# Refining a nanobody against an ASCH domain protein

The starting design was a nanobody set against an ASCH domain-containing protein from *Herbaspirillum*, which it contacted mainly through its third complementarity-determining region (CDR3). All structures and changes in binding described here were predicted, not measured.

Target sequence: MSILVLNLKRIYFDSIRIGTKGEEYRLCTPYWQKRLAGRDYDAIEIRLGYPANHELEKIMLFAWHGYRRTKLTHPHFGPEEVEVYAIDLSERLS

Starting nanobody: QVQLVESGGGSVQAGGSLRLSCAASGTLSDGFTMGWFRQAPGKEREGVAALTSLSGYIYYADSVKGRFTVSLDNAKNTVYLQMNSLKPEDTALYYCAADDLESVFLLLQSLYDYWGQGTQVTVSA

Folding the sequences together gives this model.
Amino acid sequence: MSILVLNLKRIYFDSIRIGTKGEEYRLCTPYWQKRLAGRDYDAIEIRLGYPANHELEKIMLFAWHGYRRTKLTHPHFGPEEVEVYAIDLSERLS
Amino acid sequence: QVQLVESGGGSVQAGGSLRLSCAASGTLSDGFTMGWFRQAPGKEREGVAALTSLSGYIYYADSVKGRFTVSLDNAKNTVYLQMNSLKPEDTALYYCAADDLESVFLLLQSLYDYWGQGTQVTVSA
């Protein structure tokens, strides 16, 4: 069983939990390319920070549906774009 | 809990160099972010340079690109900022910051949970 584990800050974790955020982003780096490209995970585990195993309310499970490459901007940084992998979180399992 | 201790600040003439260090004590995760911010008198604090520990991403503010280099010594959990070709406008209180998670927007100061006390850099004309 292969699980992609993603640790998130509370604001992003909460947005995914309530359904307003349908993707999670990681920088386009060799590290993330190795973890994502050509991989077929059984599931994605979304964690609030680094929870203990018994803190089940801080853990969500999603089906793996791959990712796409895209660019993000932030108003504070002006027009500069950051290239990211957008990991699909459309199907929550638990 | 993480504590950050900056060192290496001081006074230098324009065109000179300084190297700042930031040692992190306590436990950081394997995938952390560390960066440098600065605040000049009468100005808001701004991002300077930052890196991610596992994915190896490095980002610089436009104002310091080509002059400053950020690097990480993983064995010592220490981040360095090499500042070359210093200008009077680089005069500021320099802060080290860390976050226990890797971030996408490395110079967004609101995403950092841990901050050092700051070290003064003064560049004379």

Numbering runs sequentially along each chain and follows no antibody scheme.

In CDR3, Leu101 lay against target Asn7, Leu8, Lys9 and Tyr50, while Phe105 rested among target Leu72, Thr73, His74, Phe77 and Val82. The nanobody's Val104, Leu107, Leu108 and Leu111 added packing, and its Asp99 and Asp113 formed salt bridges with target Lys9. CDR1 reached target Tyr50, and CDR2 met target Leu27, Thr29, Tyr31 and Glu80. Each trial altered the current lead, meaning the best nanobody so far.

## Trial 1. Position 103

Changing serine 103 to arginine in CDR3 was computed to be unfavorable. The serine had only grazed target Leu27, and the variant could not be placed reliably on the target. A long, positively charged side chain may have been hard to accommodate there. Ser103 was kept.

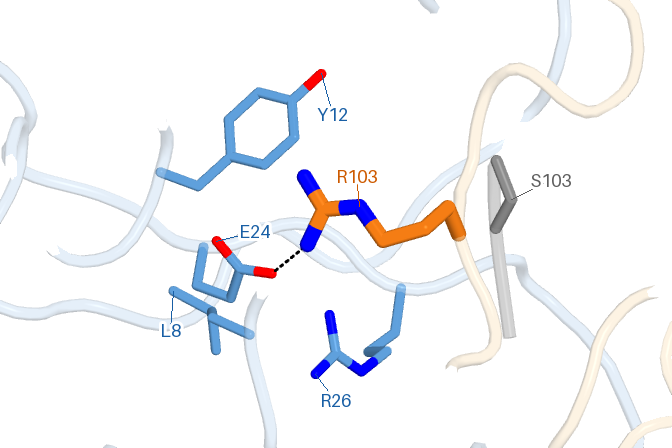
Serine 103 (gray) to arginine (orange), with target Leu8, Tyr12, Glu24 and Arg26 in blue. Dashes in these pictures mark polar contacts in a single prediction; a bond that most other predictions lack is treated as absent in the text.

## Trial 2. Positions 29, 54 and 59

Serine 29 to asparagine in CDR1, with leucine 54 to isoleucine and tyrosine 59 to phenylalanine in CDR2, was computed to be unfavorable. Ser29 had hydrogen-bonded to target Tyr50, Leu54 had leaned on target Tyr31, and Tyr59 had hydrogen-bonded to target Glu80. The variant's binding geometry was uncertain. Removing the tyrosine hydroxyl plausibly cost the bond to Glu80, although the effects of the substitutions could not be separated. None was retained.

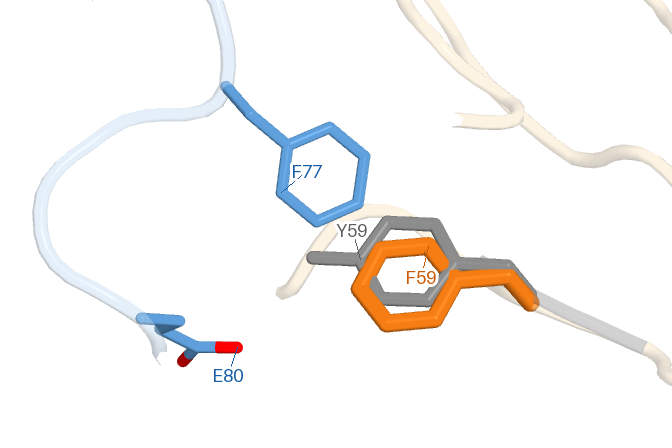
Tyrosine 59 to phenylalanine, with target Phe77 and Glu80.

## Trial 3. Position 101

The CDR3 substitution leucine 101 to phenylalanine was computed to be favorable. The ring preserved the leucine's contacts with target Asn7, Leu8, Lys9 and Tyr50 and also reached Gly49. Glycine leaves its backbone accessible, and a broad aromatic side chain probably covered this surface more fully. The variant became the current lead.

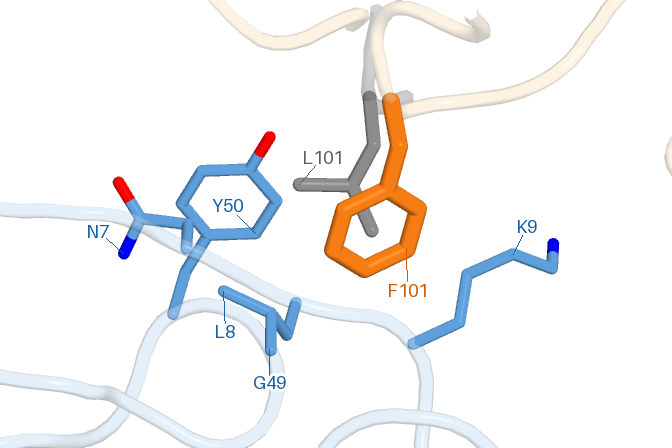
Leucine 101 to phenylalanine, with target Asn7, Leu8, Lys9, Gly49 and Tyr50.

## Trial 4. Position 100

Aspartate 100 to isoleucine, also in CDR3, was computed to be unfavorable. Both residues made a backbone hydrogen bond to target Tyr50, so the contacts did not explain the difference. Asp100 stayed.

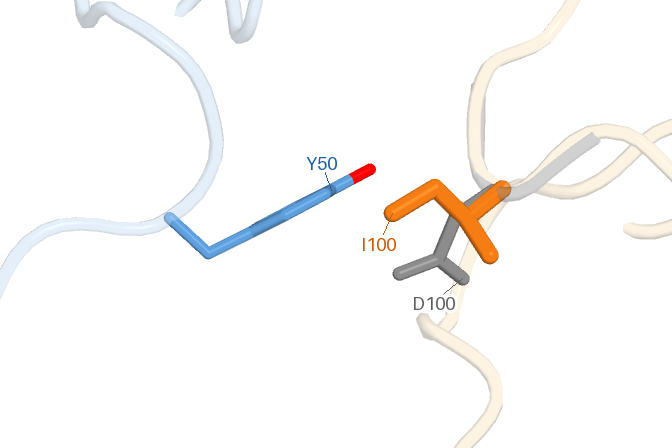
Aspartate 100 to isoleucine, with target Tyr50.

## Trial 5. Position 104

Changing valine 104 to isoleucine in CDR3 was computed to be roughly neutral. Valine had rested on target Tyr25 and Val84, and isoleucine extended to Leu27 and Val82 as well. Touching more of these strand residues brought no clear predicted benefit, and the current lead kept valine.

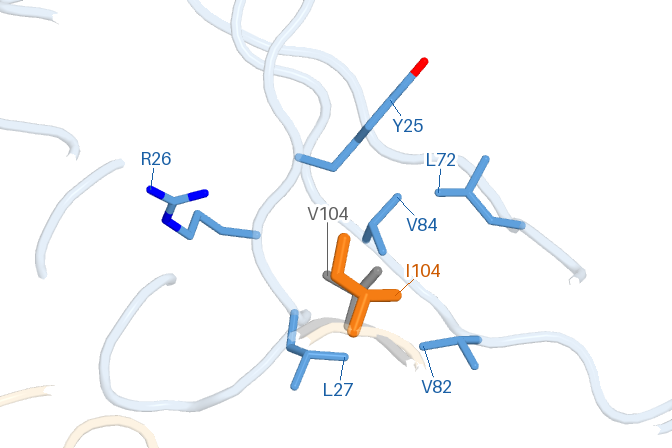
Valine 104 to isoleucine, with target Tyr25, Arg26, Leu27, Leu72, Val82 and Val84.

## Trial 6. Position 55

In CDR2, serine 55 to aspartate was computed to be unfavorable. Aspartate kept the packing against target Thr29 and Tyr31 and added a hydrogen bond to Thr29, while nanobody Glu102 gained one to target Trp32. These gains did not account for the outcome; the cost of stripping water from a carboxylate may have offset them. The current lead was unchanged.

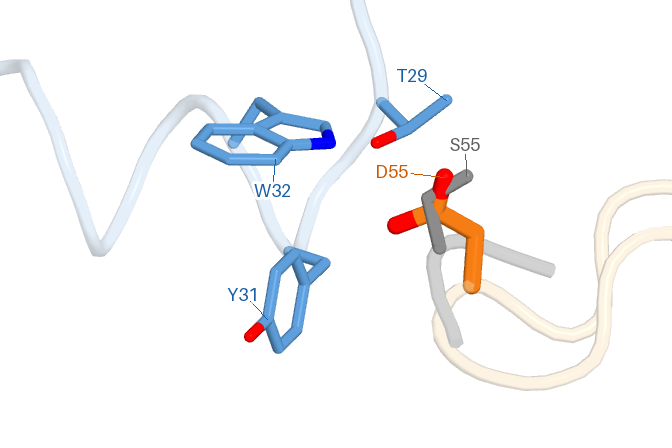
Serine 55 to aspartate, with target Thr29, Tyr31 and Trp32.

## Trial 7. Position 101

Phenylalanine 101 to lysine was computed to be strongly unfavorable. The ring had fitted against target Asn7, Leu8, Lys9, Gly49 and Tyr50, whereas the variant had no dependable placement. Lysine probably sacrificed packing while bringing a like charge toward target Lys9. Phe101 was retained.

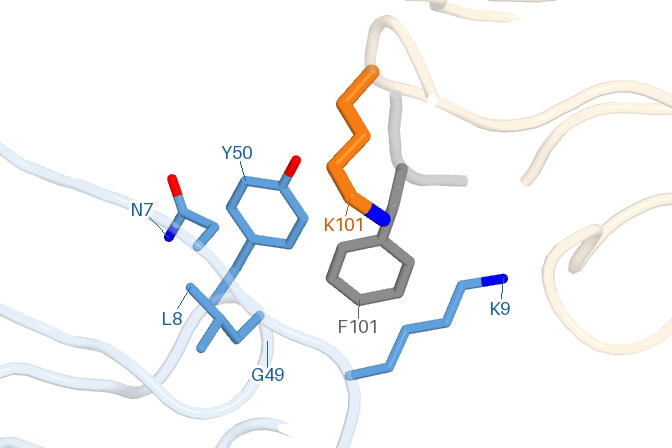
Phenylalanine 101 to lysine, with target Asn7, Leu8, Lys9, Gly49 and Tyr50.

## Trial 8. Positions 105, 106 and 111

Together, phenylalanine 105 to methionine, leucine 106 to glutamate and leucine 111 to alanine were computed to be strongly unfavorable. Phe105 had occupied the patch around target Leu72 and Phe77, Leu106 had brushed target Leu27 and Phe77, and Leu111 had made a backbone hydrogen bond to target Lys9. No reliable complex emerged. The loss of nonpolar bulk from CDR3 was a plausible cause, but no single substitution could be blamed. All were discarded.

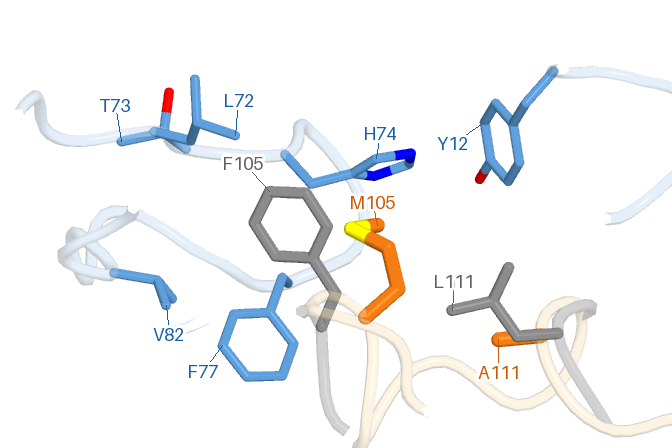
Phenylalanine 105 to methionine and leucine 111 to alanine, superimposed on the earlier design's pose, with target Tyr12, Leu72, Thr73, His74, Phe77 and Val82.

## Trial 9. Position 101

Changing phenylalanine 101 to aspartate was computed to be strongly unfavorable, and the variant was dropped. Its position on the target was uncertain. Although a carboxylate could in principle pair with target Lys9, that apparently could not replace the ring's broad packing.

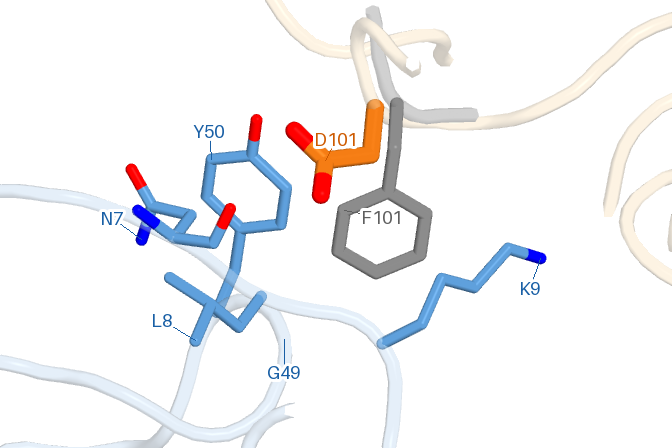
Phenylalanine 101 to aspartate, with target Asn7, Leu8, Lys9, Gly49 and Tyr50.

## Trial 10. Position 101

Phenylalanine 101 to asparagine was computed to be strongly unfavorable as well. No trustworthy contacts replaced those of the ring. Because positive, negative and neutral polar side chains had all fared badly, the likely requirement was nonpolar bulk. Phe101 remained.

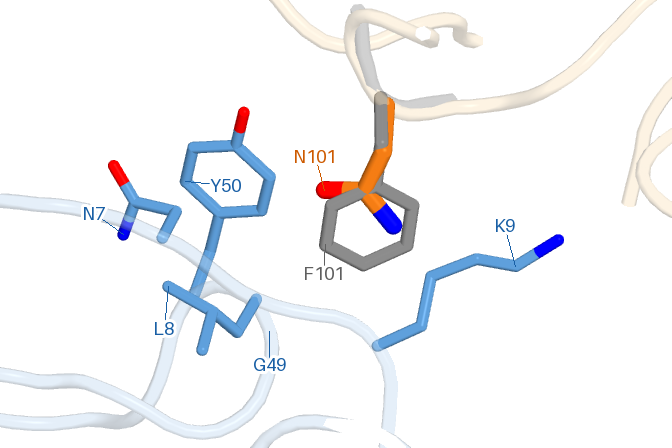
Phenylalanine 101 to asparagine, with target Asn7, Leu8, Lys9, Gly49 and Tyr50.

## Trial 11. Positions 57, 103 and 105

The combination of tyrosine 57 to leucine, serine 103 to glutamine and phenylalanine 105 to aspartate was computed to be strongly unfavorable. Tyr57 in CDR2 had covered target Leu27 and Thr29, Ser103 had made little contact, and Phe105 had nestled against target Leu72, Phe77 and their neighbors. The variant could not be positioned with confidence and was set aside. A charge in that largely nonpolar patch was a likely liability, though it was not tested alone.

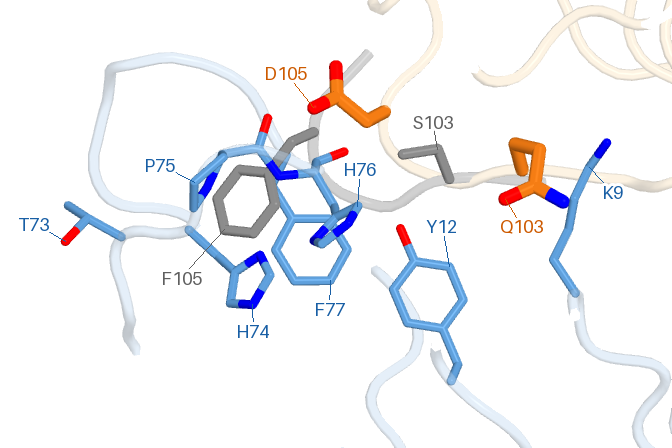
Phenylalanine 105 to aspartate and serine 103 to glutamine, with target Lys9, Tyr12 and Thr73 through Phe77.

## Trial 12. Positions 30, 103 and 106

Together, aspartate 30 to arginine, serine 103 to leucine and leucine 106 to methionine were computed to be favorable. Position 30 in CDR1 had no persistent target contact before or after. Leu103 grazed target Lys9 as well as Leu27, and Met106 brushed target Leu27 and Phe77 as leucine had. Nanobody Val104 even lost its packing against target Val84. The contacts thus left the gain unexplained, and all three substitutions entered the current lead as a group.

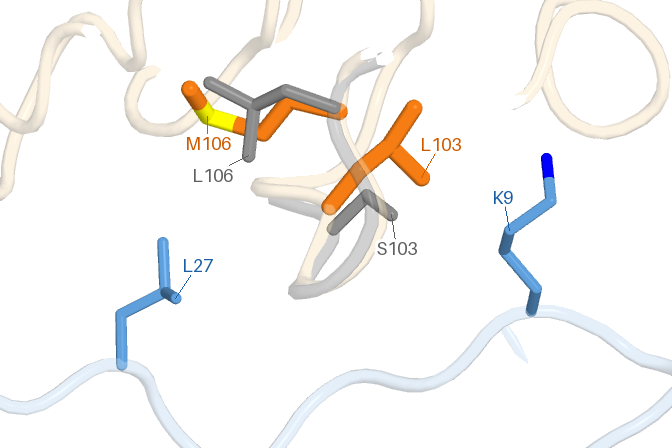
Leucine 106 to methionine and serine 103 to leucine, with target Lys9 and Leu27.

## Trial 13. Positions 54, 57 and 108

Leucine 54 to tryptophan, tyrosine 57 to phenylalanine and leucine 108 to threonine were jointly computed to be strongly unfavorable. Trp54 added a hydrogen bond to target Tyr31, and Phe57 preserved the tyrosine's packing. Thr108, however, exchanged target His74 and His76 for Phe77, with which nanobody Phe105 and Leu107 lost their packing. The backbone bond from nanobody Asp100 to target Tyr50 also disappeared. Disturbance of CDR3 probably outweighed the new bond, and the set was rejected.

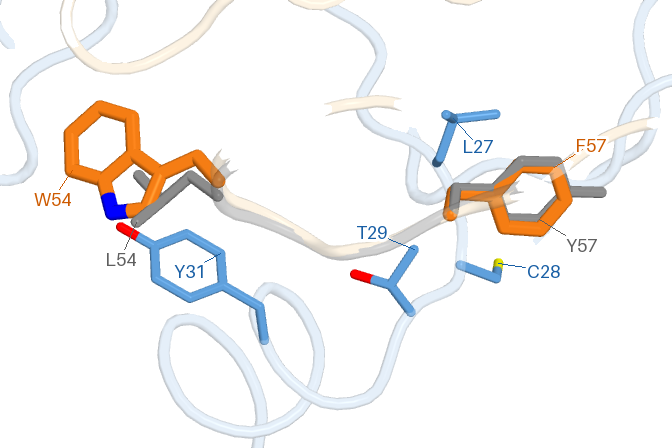
Tyrosine 57 to phenylalanine and leucine 54 to tryptophan, with target Leu27, Cys28, Thr29 and Tyr31.

## Trial 14. Position 111

In CDR3, leucine 111 to phenylalanine was computed to be unfavorable. The backbone hydrogen bond to target Lys9 gave way to glancing contacts with Lys9, Tyr12 and His74. Although nanobody Leu108 gained packing against target Phe77, Val104 lost its packing against target Tyr25 and Asp113 its salt bridge to target Lys9. The larger ring may have shifted the loop. Leu111 was kept.

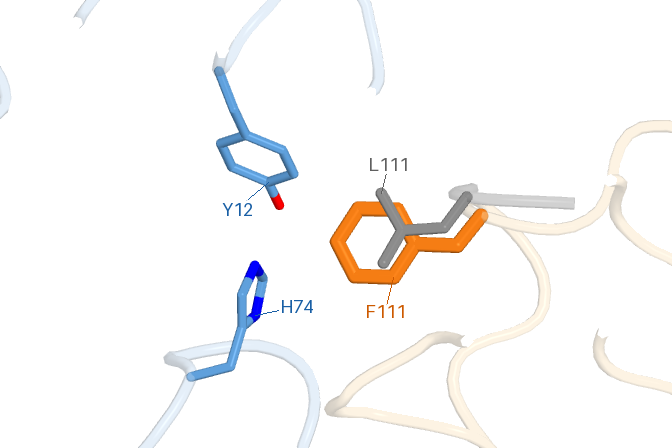
Leucine 111 to phenylalanine, with target Tyr12 and His74.

## Trial 15. Position 55

Serine 55 to aspartate was computed to be favorable this time, and it joined the current lead. As in trial 6, aspartate kept the serine's packing and hydrogen-bonded to target Thr29, while nanobody Glu102 bonded to target Trp32. Now Asp55 also bonded to the backbone of target Tyr31, Glu102 lay against target Leu27, and Val104 regained target Val84. The substitutions from trial 12 may have let the carboxylate settle where its hydrogen bonding was better satisfied. The same substitution could thus have opposite predicted effects in different backgrounds.

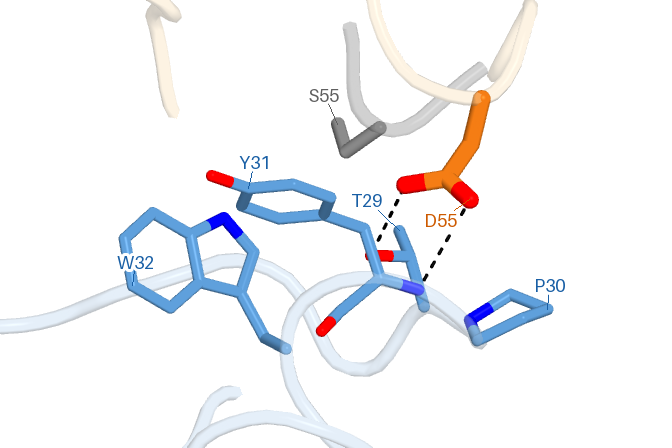
Serine 55 to aspartate, with target Thr29, Pro30, Tyr31 and Trp32.

## Trial 16. Position 54

Changing leucine 54 to phenylalanine in CDR2 was computed to be unfavorable. Both side chains rested on target Tyr31, so the contacts offered no explanation. Leu54 stayed.

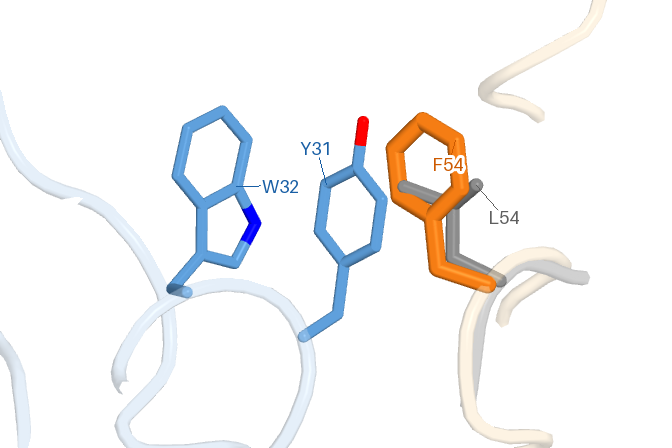
Leucine 54 to phenylalanine, with target Tyr31 and Trp32.

## The final design

The best design came from trial 15 and differed from the start by Arg30, Asp55, Phe101, Leu103 and Met106. Its binding was computed to be far more favorable, and its interface was predicted with confidence.

Final nanobody: QVQLVESGGGSVQAGGSLRLSCAASGTLSRGFTMGWFRQAPGKEREGVAALTSLDGYIYYADSVKGRFTVSLDNAKNTVYLQMNSLKPEDTALYYCAADDFELVFMLLQSLYDYWGQGTQVTVSA

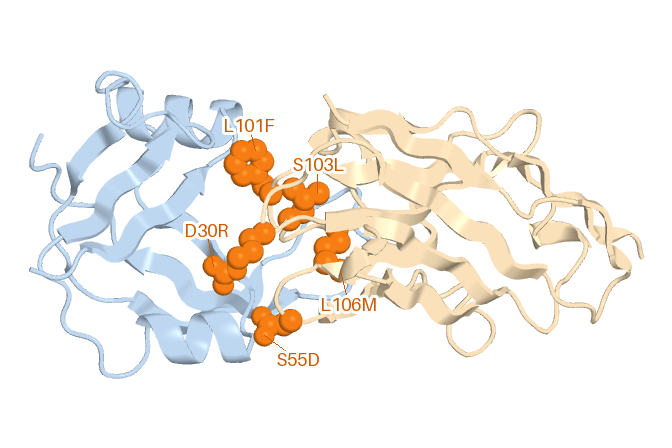
The final complex, with the target pale blue, the nanobody pale orange and the substituted side chains as orange spheres.

## What this target wants from a binder

The predictions favored a nonpolar CDR3 core. Phenylalanine was the best residue tried at 101, against target Asn7 to Lys9, Gly49 and Tyr50. Nanobody Phe105, supported by Val104, Leu107 and Leu108, covered the surface around target Leu72, His74, Phe77 and Val82.

Polar contacts surrounded this core: nanobody Asp99 and Asp113 paired with target Lys9, Ser29 with target Tyr50, Glu102 with target Trp32, and Tyr59 and Lys65 with target Glu80. Asp55, beside target Thr29 and Tyr31, was favored only once Arg30, Leu103 and Met106 were present.

The predictions strongly disfavored polar or charged residues at 101, as well as both combinations that removed Phe105. They also weighed against arginine at 103, isoleucine at 100, and phenylalanine in place of leucine at 54 or 111. Added contacts alone did not guarantee better predicted binding.